Substitutions in a nanobody against YsxB-like protein

Target, YsxB-like protein: MIEATLTENTLDVKGHAGYDKPGKDIVCAAVSILIFTFCEVNKDRLEIETYNADEIAVRFEETVDTSYIKTGFSFMINEYPNNVKFSMSTE

Starting nanobody, numbered sequentially along the chain: QVQLVESGGGLVQAGGSLRLSCAASGFTFRVWRMEWYRQAPGKEREGVASIRGRGHGTRYADSVKGRFTISRDNAKNTVYLQMNSLKPEDTAVYYCNVFGFSLSRIVARYWGQGTQVTVSA

Predicted complex (target, then binder):
């Protein structure tokens, strides 16, 4: 299962979808491109602090627009509720 | 594709200095934390130093603290390891690495080929 947590200045994504074999997992690929695009568009206002291969940790300025990430993960949890979990923190 | 190329290794006497370089390409260098690892013969790879994308946050293994300095030049896509007061125990292949995007796994660790550092007594 992929577990994503979003705050006003961090995005933490950990685990694996387990939908299909590595290299063929359409759920992993979909989540990957969502994260890649978010990071590339906002590259001047973020850093990536990943420490292991099972987790990506992004720290970004609070002014970064996260509506793209929220919308993308909404699609993913609706279509793949057993493979993707998304949480928002109100801190 | 992510590419990491280390250079600057060599043979040096104990107490000497070397400066390692790692040239990076194929990804947005300035956003990613960069690391140096080393592997002595018959031992597992161990972390040596790391530096955050913007260069402010550094961490060091206890065994090298005060002797080694990690730095980066984001304009040149290069990370450095300045190694001073070298000891025979520092003899190893030194690798730079980065976590980077992987479409199939979200994130993966990428390694350079390594550069040999040999410190003679």
């Amino acid at each position: 299962m992929i577990e994503a947590t979003l705050t006003e200045n961090t995005l933490d994504v950990k685990g694996h979808a387990g939908y299909d074999k590595p290299g063929k997992d359409i759920v992993c690929a979909a989540v990957s491109i969502l994260i890649f695009t978010f990071c590339e568009v906002n590259k001047d206002r973020l850093e990536i602090e990943t420490y292991n291969a099972d987790e990506i940790a992004v720290r970004f300025e609070e002014t970064v627009d996260t509506s793209y990430i929220k919308t993308g993960f909404s699609f993913m949890i609706n279509e793949y509720p057993n493979n993707v979990k998304f949480s928002m923190s109100t801190e | 594709q992510v590419q990491l190329v280390e250079s600057g290794g060599g043979l040096v006497q104990a107490g000497g200095s070397l400066r390692l370089s790692c040239a990076a390409s194929g990804f947005t260098f300035r956003v990613w934390r960069m690391e140096w690892y080393r592997q002595a013969p018959g031992k597992e790879r161990e972390g040596v130093a790391s530096i955050r994308g913007r260069g402010h946050g550094t961490r060091y293994a206890d065994s090298v603290k005060g002797r080694f300095t990690i730095s980066r030049d984001n304009a040149k896509n290069t990370v450095y390891l300045q190694m001073n007061s070298l000891k025979p125990e520092d003899t190893a292949v030194y690798y730079c690495n980065v976590f980077g995007f992987s479409l199939s796994r979200i994130v993966a660790r990428y390694w350079g080929q390594g550069t040999q550092v040999t410190v003679s007594a």

All structures and outcomes below were computed, and none was verified by experiment.

(1) In T28D/F101L/I106S, CDR1 residue T28 had hydrogen-bonded to target E40, while in CDR3, F101 had contacted target F36, C39, I48 and I56, and I106 target I2 and S32. The mutant was predicted to bind worse. No reliable pose emerged; carboxylate repulsion by target E40 or reduced hydrophobic contact may have contributed.

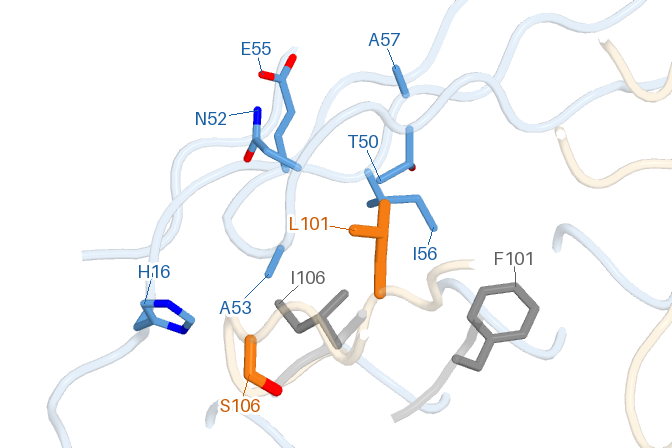
F101L/I106S overlaid on the parent pose near target T50, A53 and I56, with old side chains gray, new ones orange and target residues blue. Throughout, dashed lines are the polar contacts of just the one model drawn; the text goes by what most predictions agree on, which may be fewer bonds.

(2) R54S/V107A shortened R54 in CDR2, which had rested against target E47, and V107 in CDR3, which had touched target T50 and A53. These substitutions were predicted to diminish binding. The placement was uncertain, but both smaller side chains offered less contact surface.

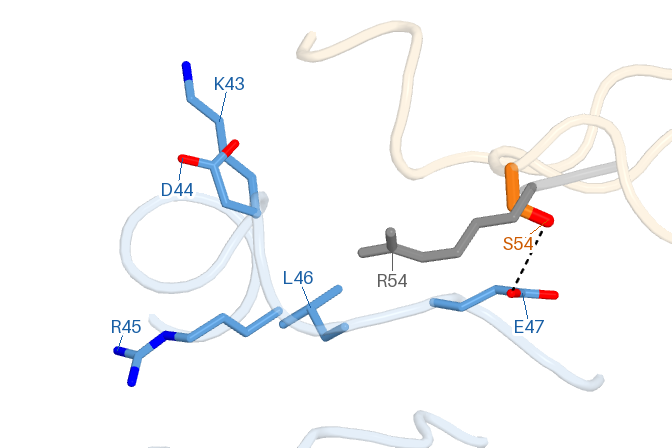
R54S beside target D44, L46 and E47.

(3) R54L/L103I/R105Y altered R54 and two CDR3 residues: L103, against target A29 and F36, and R105, which grazed target H16 and S32. Predicted binding was worse. There was no dependable pose, although removing arginines near an acidic surface may have been costly.

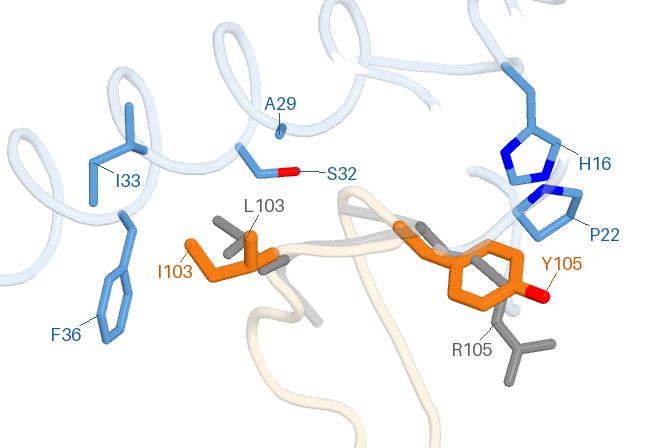
L103I/R105Y near target H16, A29, S32 and F36.

(4) F101P/S104E replaced the phenylalanine at the target's F36/I48/I56 patch and a CDR3 serine that skimmed target G23 and C28. The pair was predicted to boost binding greatly and became the parent sequence. P101 kept contact with target F36, E104 met target G23, and binder W32 reached target F36 and I56. Proline may have stiffened the loop while making room for W32, though neither substitution was tested alone.

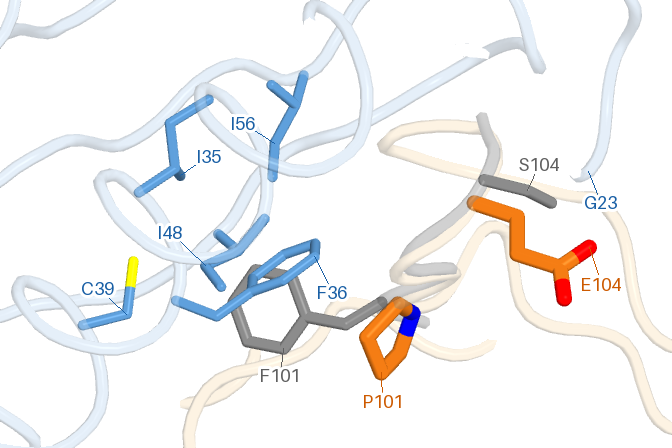
F101P/S104E with target G23, F36, I48 and I56.

(5) G53S/F99K changed G53 in CDR2, whose backbone bonded to target E47, and F99 in CDR3, which lay along target T50 through A53. The mutant was predicted to bind worse. S53 still bonded to target E47, and K99 to the backbone of target T50 and N52, but binder R33 lost its bonds to the backbone of target I48 and T50. The new polar contacts apparently could not replace aromatic packing and those bonds.

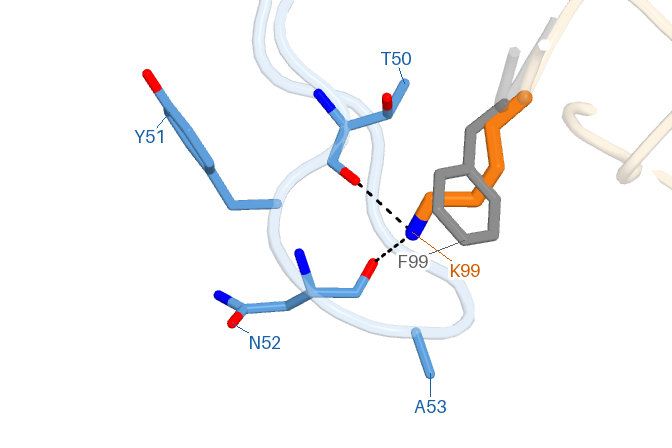
F99K beside target T50, Y51, N52 and A53.

(6) In R54W/S102K/V107T, R54 had bonded to target D44 and E47, the backbone of CDR3 residue S102 to target S32, and V107 had touched target A53. This mutant was predicted to bind better and was carried forward. W54 lay against target D44 and bonded to the target's L46 backbone; T107 bonded to its A53 backbone and contacted its I56. K102 made little contact, while binder R105 gained a salt bridge to target D54. Tryptophan and threonine plausibly suited this exposed backbone because each combines packing surface with a hydrogen-bond donor.

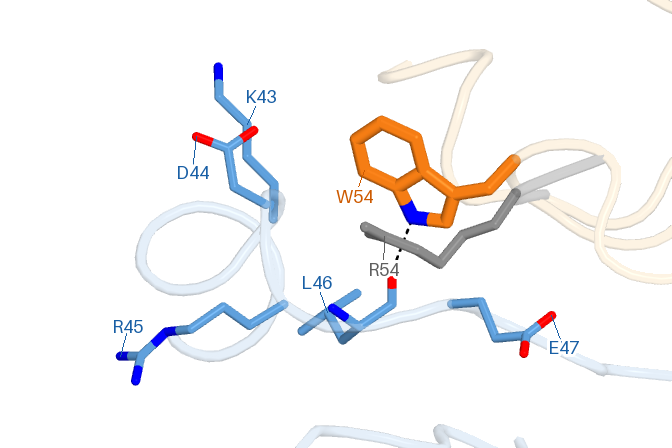
R54W next to target D44, L46 and E47.

(7) T28D/E104R replaced T28, which touched target E40 and K43, and E104, which touched target G23. The charge changes were predicted to diminish binding sharply. No credible pose was found. As in mutant 1, aspartate may have been repelled by target E40, though the reversal at binder position 104 could also have been responsible.

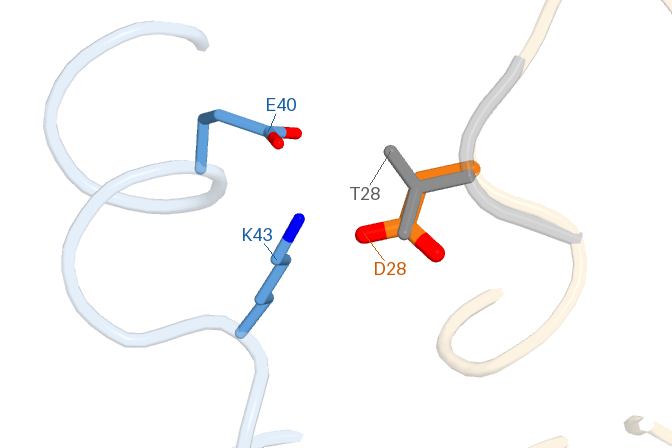
T28D overlaid on the parent pose near target E40 and K43.

(8) V31I/R52Q/W54F involved V31 in CDR1, nestled against target K43, L46 and I48; R52 in CDR2, salt-bridged to target E47 and E49; and W54. The mutant was predicted to bind much worse. I31 preserved valine's contacts, but Q52 kept only a hydrogen bond to target E49, and F54 scarcely reached the target. Losing the positive charge and the indole NH was the likelier cause.

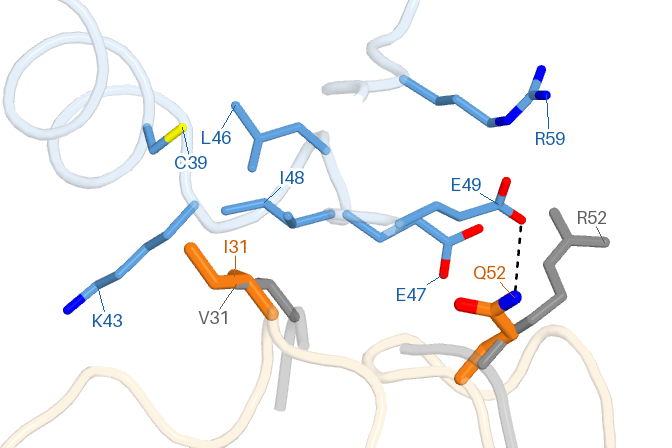
V31I/R52Q with target L46, E47, I48 and E49.

(9) V31N/F99M changed V31, whose backbone paired with that of target I48, and F99, beside target Y51. Binding was predicted to diminish. N31 added bonds to the backbone of target K43 and L46, but neither M99 nor binder R33 touched target Y51. The aromatic ring may have organized this region, and asparagine was perhaps too polar for its neighbors.

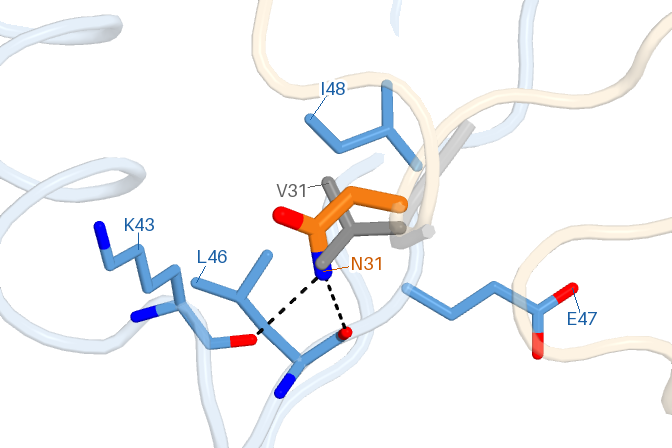
V31N among target K43, L46 and I48.

(10) P101A/T107G removed the proline ring beside target F36 and the threonine side chain beside target A53 and I56. Much worse binding was predicted. The pose was unresolved; both substitutions probably loosened CDR3, and glycine lacked the bonding hydroxyl.

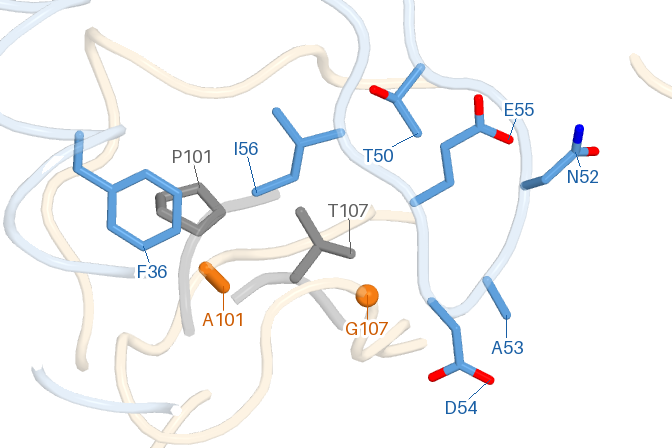
P101A/T107G near target F36, A53 and I56.

(11) In L103P/R105K, the L103 backbone had bonded to target S32, and R105 had engaged target H16, A53 and D54. The mutant was predicted to bind far worse and had no trustworthy pose. Proline lacks a backbone NH and lysine lacks arginine's broad bonding group, so either could have disrupted these contacts.

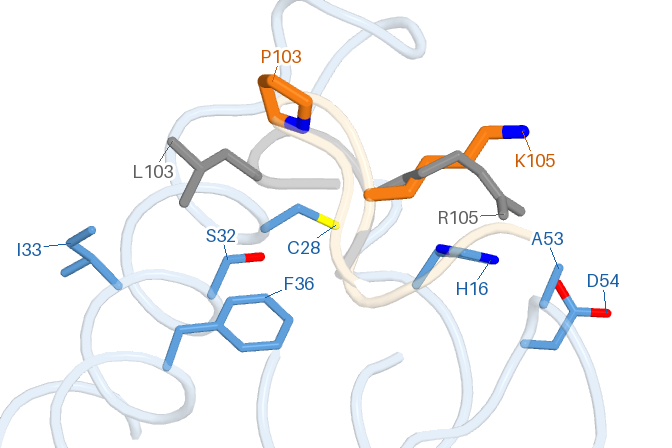
L103P/R105K overlaid on the parent pose near target H16, S32 and D54.

(12) R30K/I106L exchanged R30 in CDR1, salt-bridged to target D44 but close to the like-charged target K43, and I106, which touched target I2 and S32. The substitutions were predicted to boost binding, giving a new parent sequence. K30 kept the salt bridge and lay against target K43. L106 contacted target V13, K14, S32, D54 and E55, and binder T107 gained bonds to the backbone of target N52 and D54. Leucine's different branching may have seated CDR3 better, although K30 could share the credit.

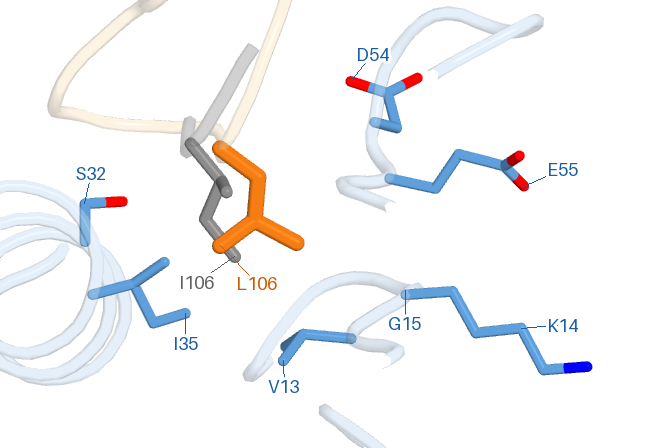
I106L among target V13, K14, S32, D54 and E55.

(13) W54F/L106F placed phenylalanine at W54, which bonded to the target's L46 backbone, and at L106, whose backbone bonded to target S32. This mutant was predicted to bind worse. F106 touched more of the target, including its I2, V31 and I35, but both bonds disappeared, as did one from binder H56 to target E47. Extra bulk apparently did not compensate.

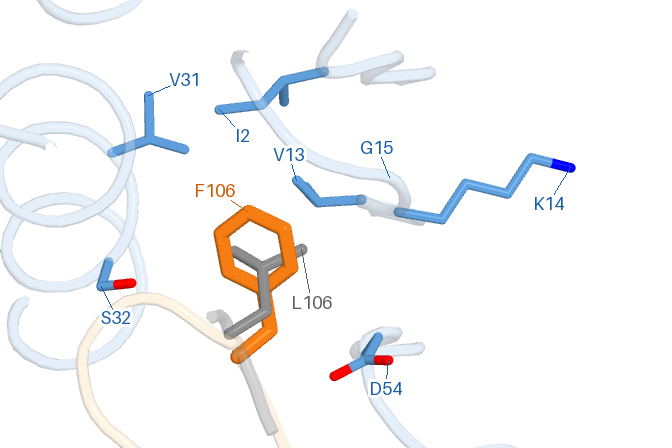
L106F with target I2, V13, V31 and S32.

(14) V31R/R52P/A108Y changed V31 beside target K43 and I48, R52 beside target E47 and E49, and A108, a CDR3 residue marginally touching target A53. Predicted binding diminished greatly. With no reliable pose, crowding at binder position 31 and loss of the R52 salt bridges remained only possible explanations.

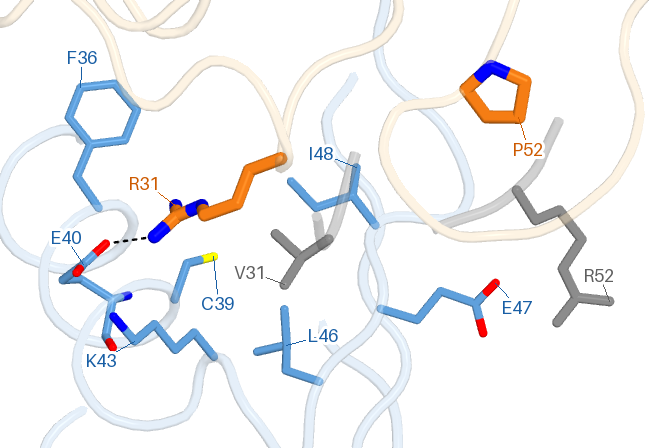
V31R/R52P near target K43, L46, E47 and I48.

(15) In G53Y/F99E/T107L, G53 had brushed target E47, F99 had covered target T50 through A53, and T107 had bonded to the backbone of target N52, D54 and E55. The mutant was predicted to bind much worse. It could not be placed with confidence; leucine lacked the hydroxyl, and glutamate probably suited the acidic loop poorly.

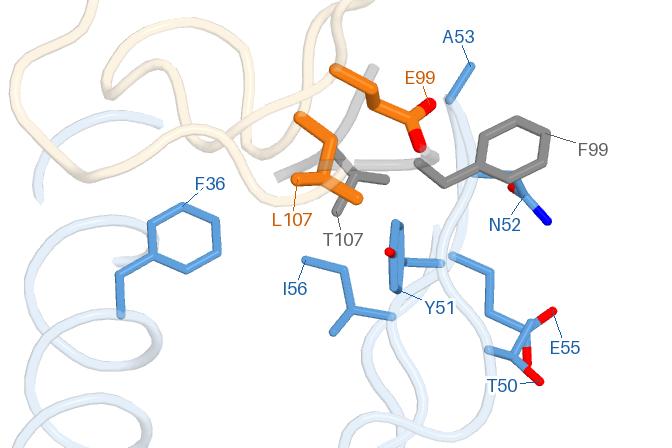
F99E/T107L near target T50, Y51, N52 and E55.

(16) T28Y/P101L enlarged T28, bonded to target E40, and P101, against target F36. A large drop in binding was predicted. Y28 bonded to target D44 instead, and L101 added contact with target I56, but binder K30 and V31 no longer packed against target K43. Tyrosine may have displaced CDR1, while leucine gave up proline's rigidity.

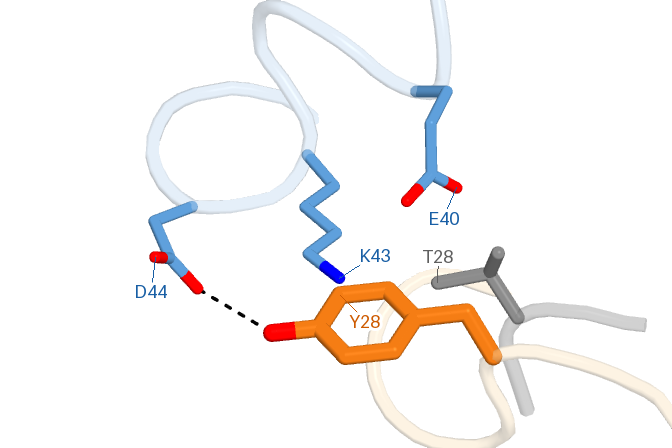
T28Y beside target E40, K43 and D44.

(17) R52H/W54D replaced the arginine bridging target E47 and E49 and the tryptophan against target D44. The mutant was predicted to bind far worse. H52 bonded to target Y51 without restoring the salt bridges, and D54 of the binder sat near target E47. Lost attraction and added repulsion were the likely reasons.

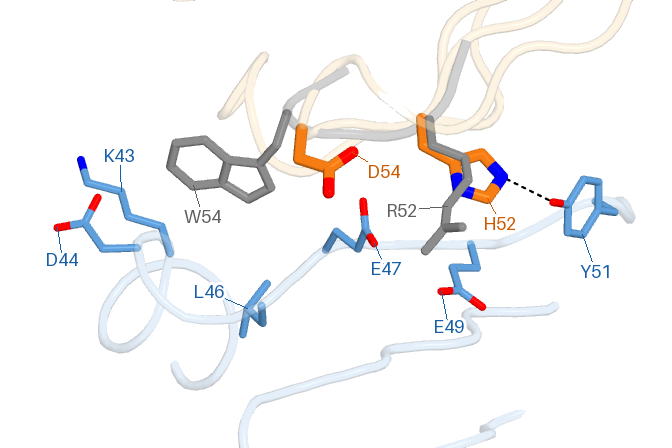
R52H/W54D with target D44, E47, E49 and Y51.

(18) T28I/A108T changed the threonine bonded to target E40 and the alanine grazing target A53. These substitutions were predicted to diminish binding. I28 touched target E40 and K43 without a hydrogen bond, and T108 remained peripheral, suggesting that the hydroxyl at binder position 28 mattered.

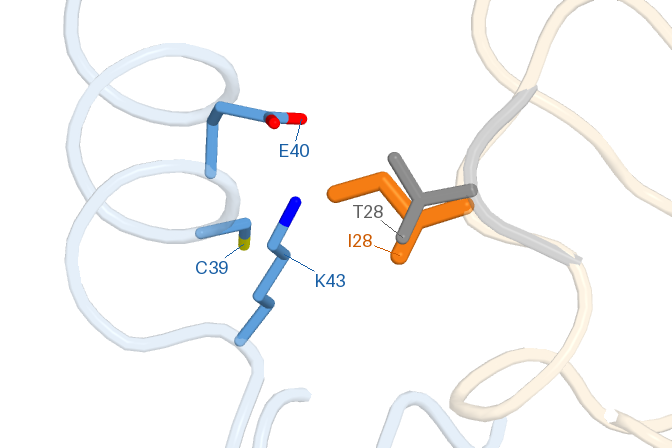
T28I near target C39, E40 and K43.

The best design was mutant 12, carrying R30K/R54W/F101P/S102K/S104E/I106L/V107T. Its interface was modelled confidently, and it was predicted to bind far better than the starting nanobody.

Final sequence: QVQLVESGGGLVQAGGSLRLSCAASGFTFKVWRMEWYRQAPGKEREGVASIRGWGHGTRYADSVKGRFTISRDNAKNTVYLQMNSLKPEDTAVYYCNVFGPKLERLTARYWGQGTQVTVSA

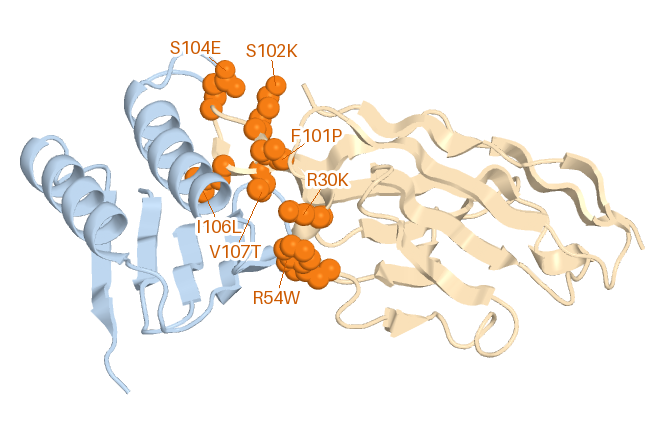
The final complex, with the target pale blue, the binder pale orange and side chains differing from the start as orange spheres.

Because substitutions were always combined, individual preferences remained inferences. In CDR1, the predictions favored a small hydroxyl residue at 28 for target E40, a positive charge at 30 for target D44, and valine at 31 against target L46 and I48, with binder R33 bonding to the adjoining target backbone. In CDR2, they favored arginine at 52 for target E47 and E49, and tryptophan at 54 to pack and donate a hydrogen bond.

In CDR3, the predictions favored an aromatic ring at 99 along target T50 through A53, proline at 101 beside target F36, leucines at 103 and 106 with backbone bonds to target S32, arginine at 105 for target D54, and threonine at 107 for the exposed target backbone. They disfavored acidic residues facing the target's carboxylates, a more flexible CDR3, and added bulk that came at the expense of hydrogen bonds.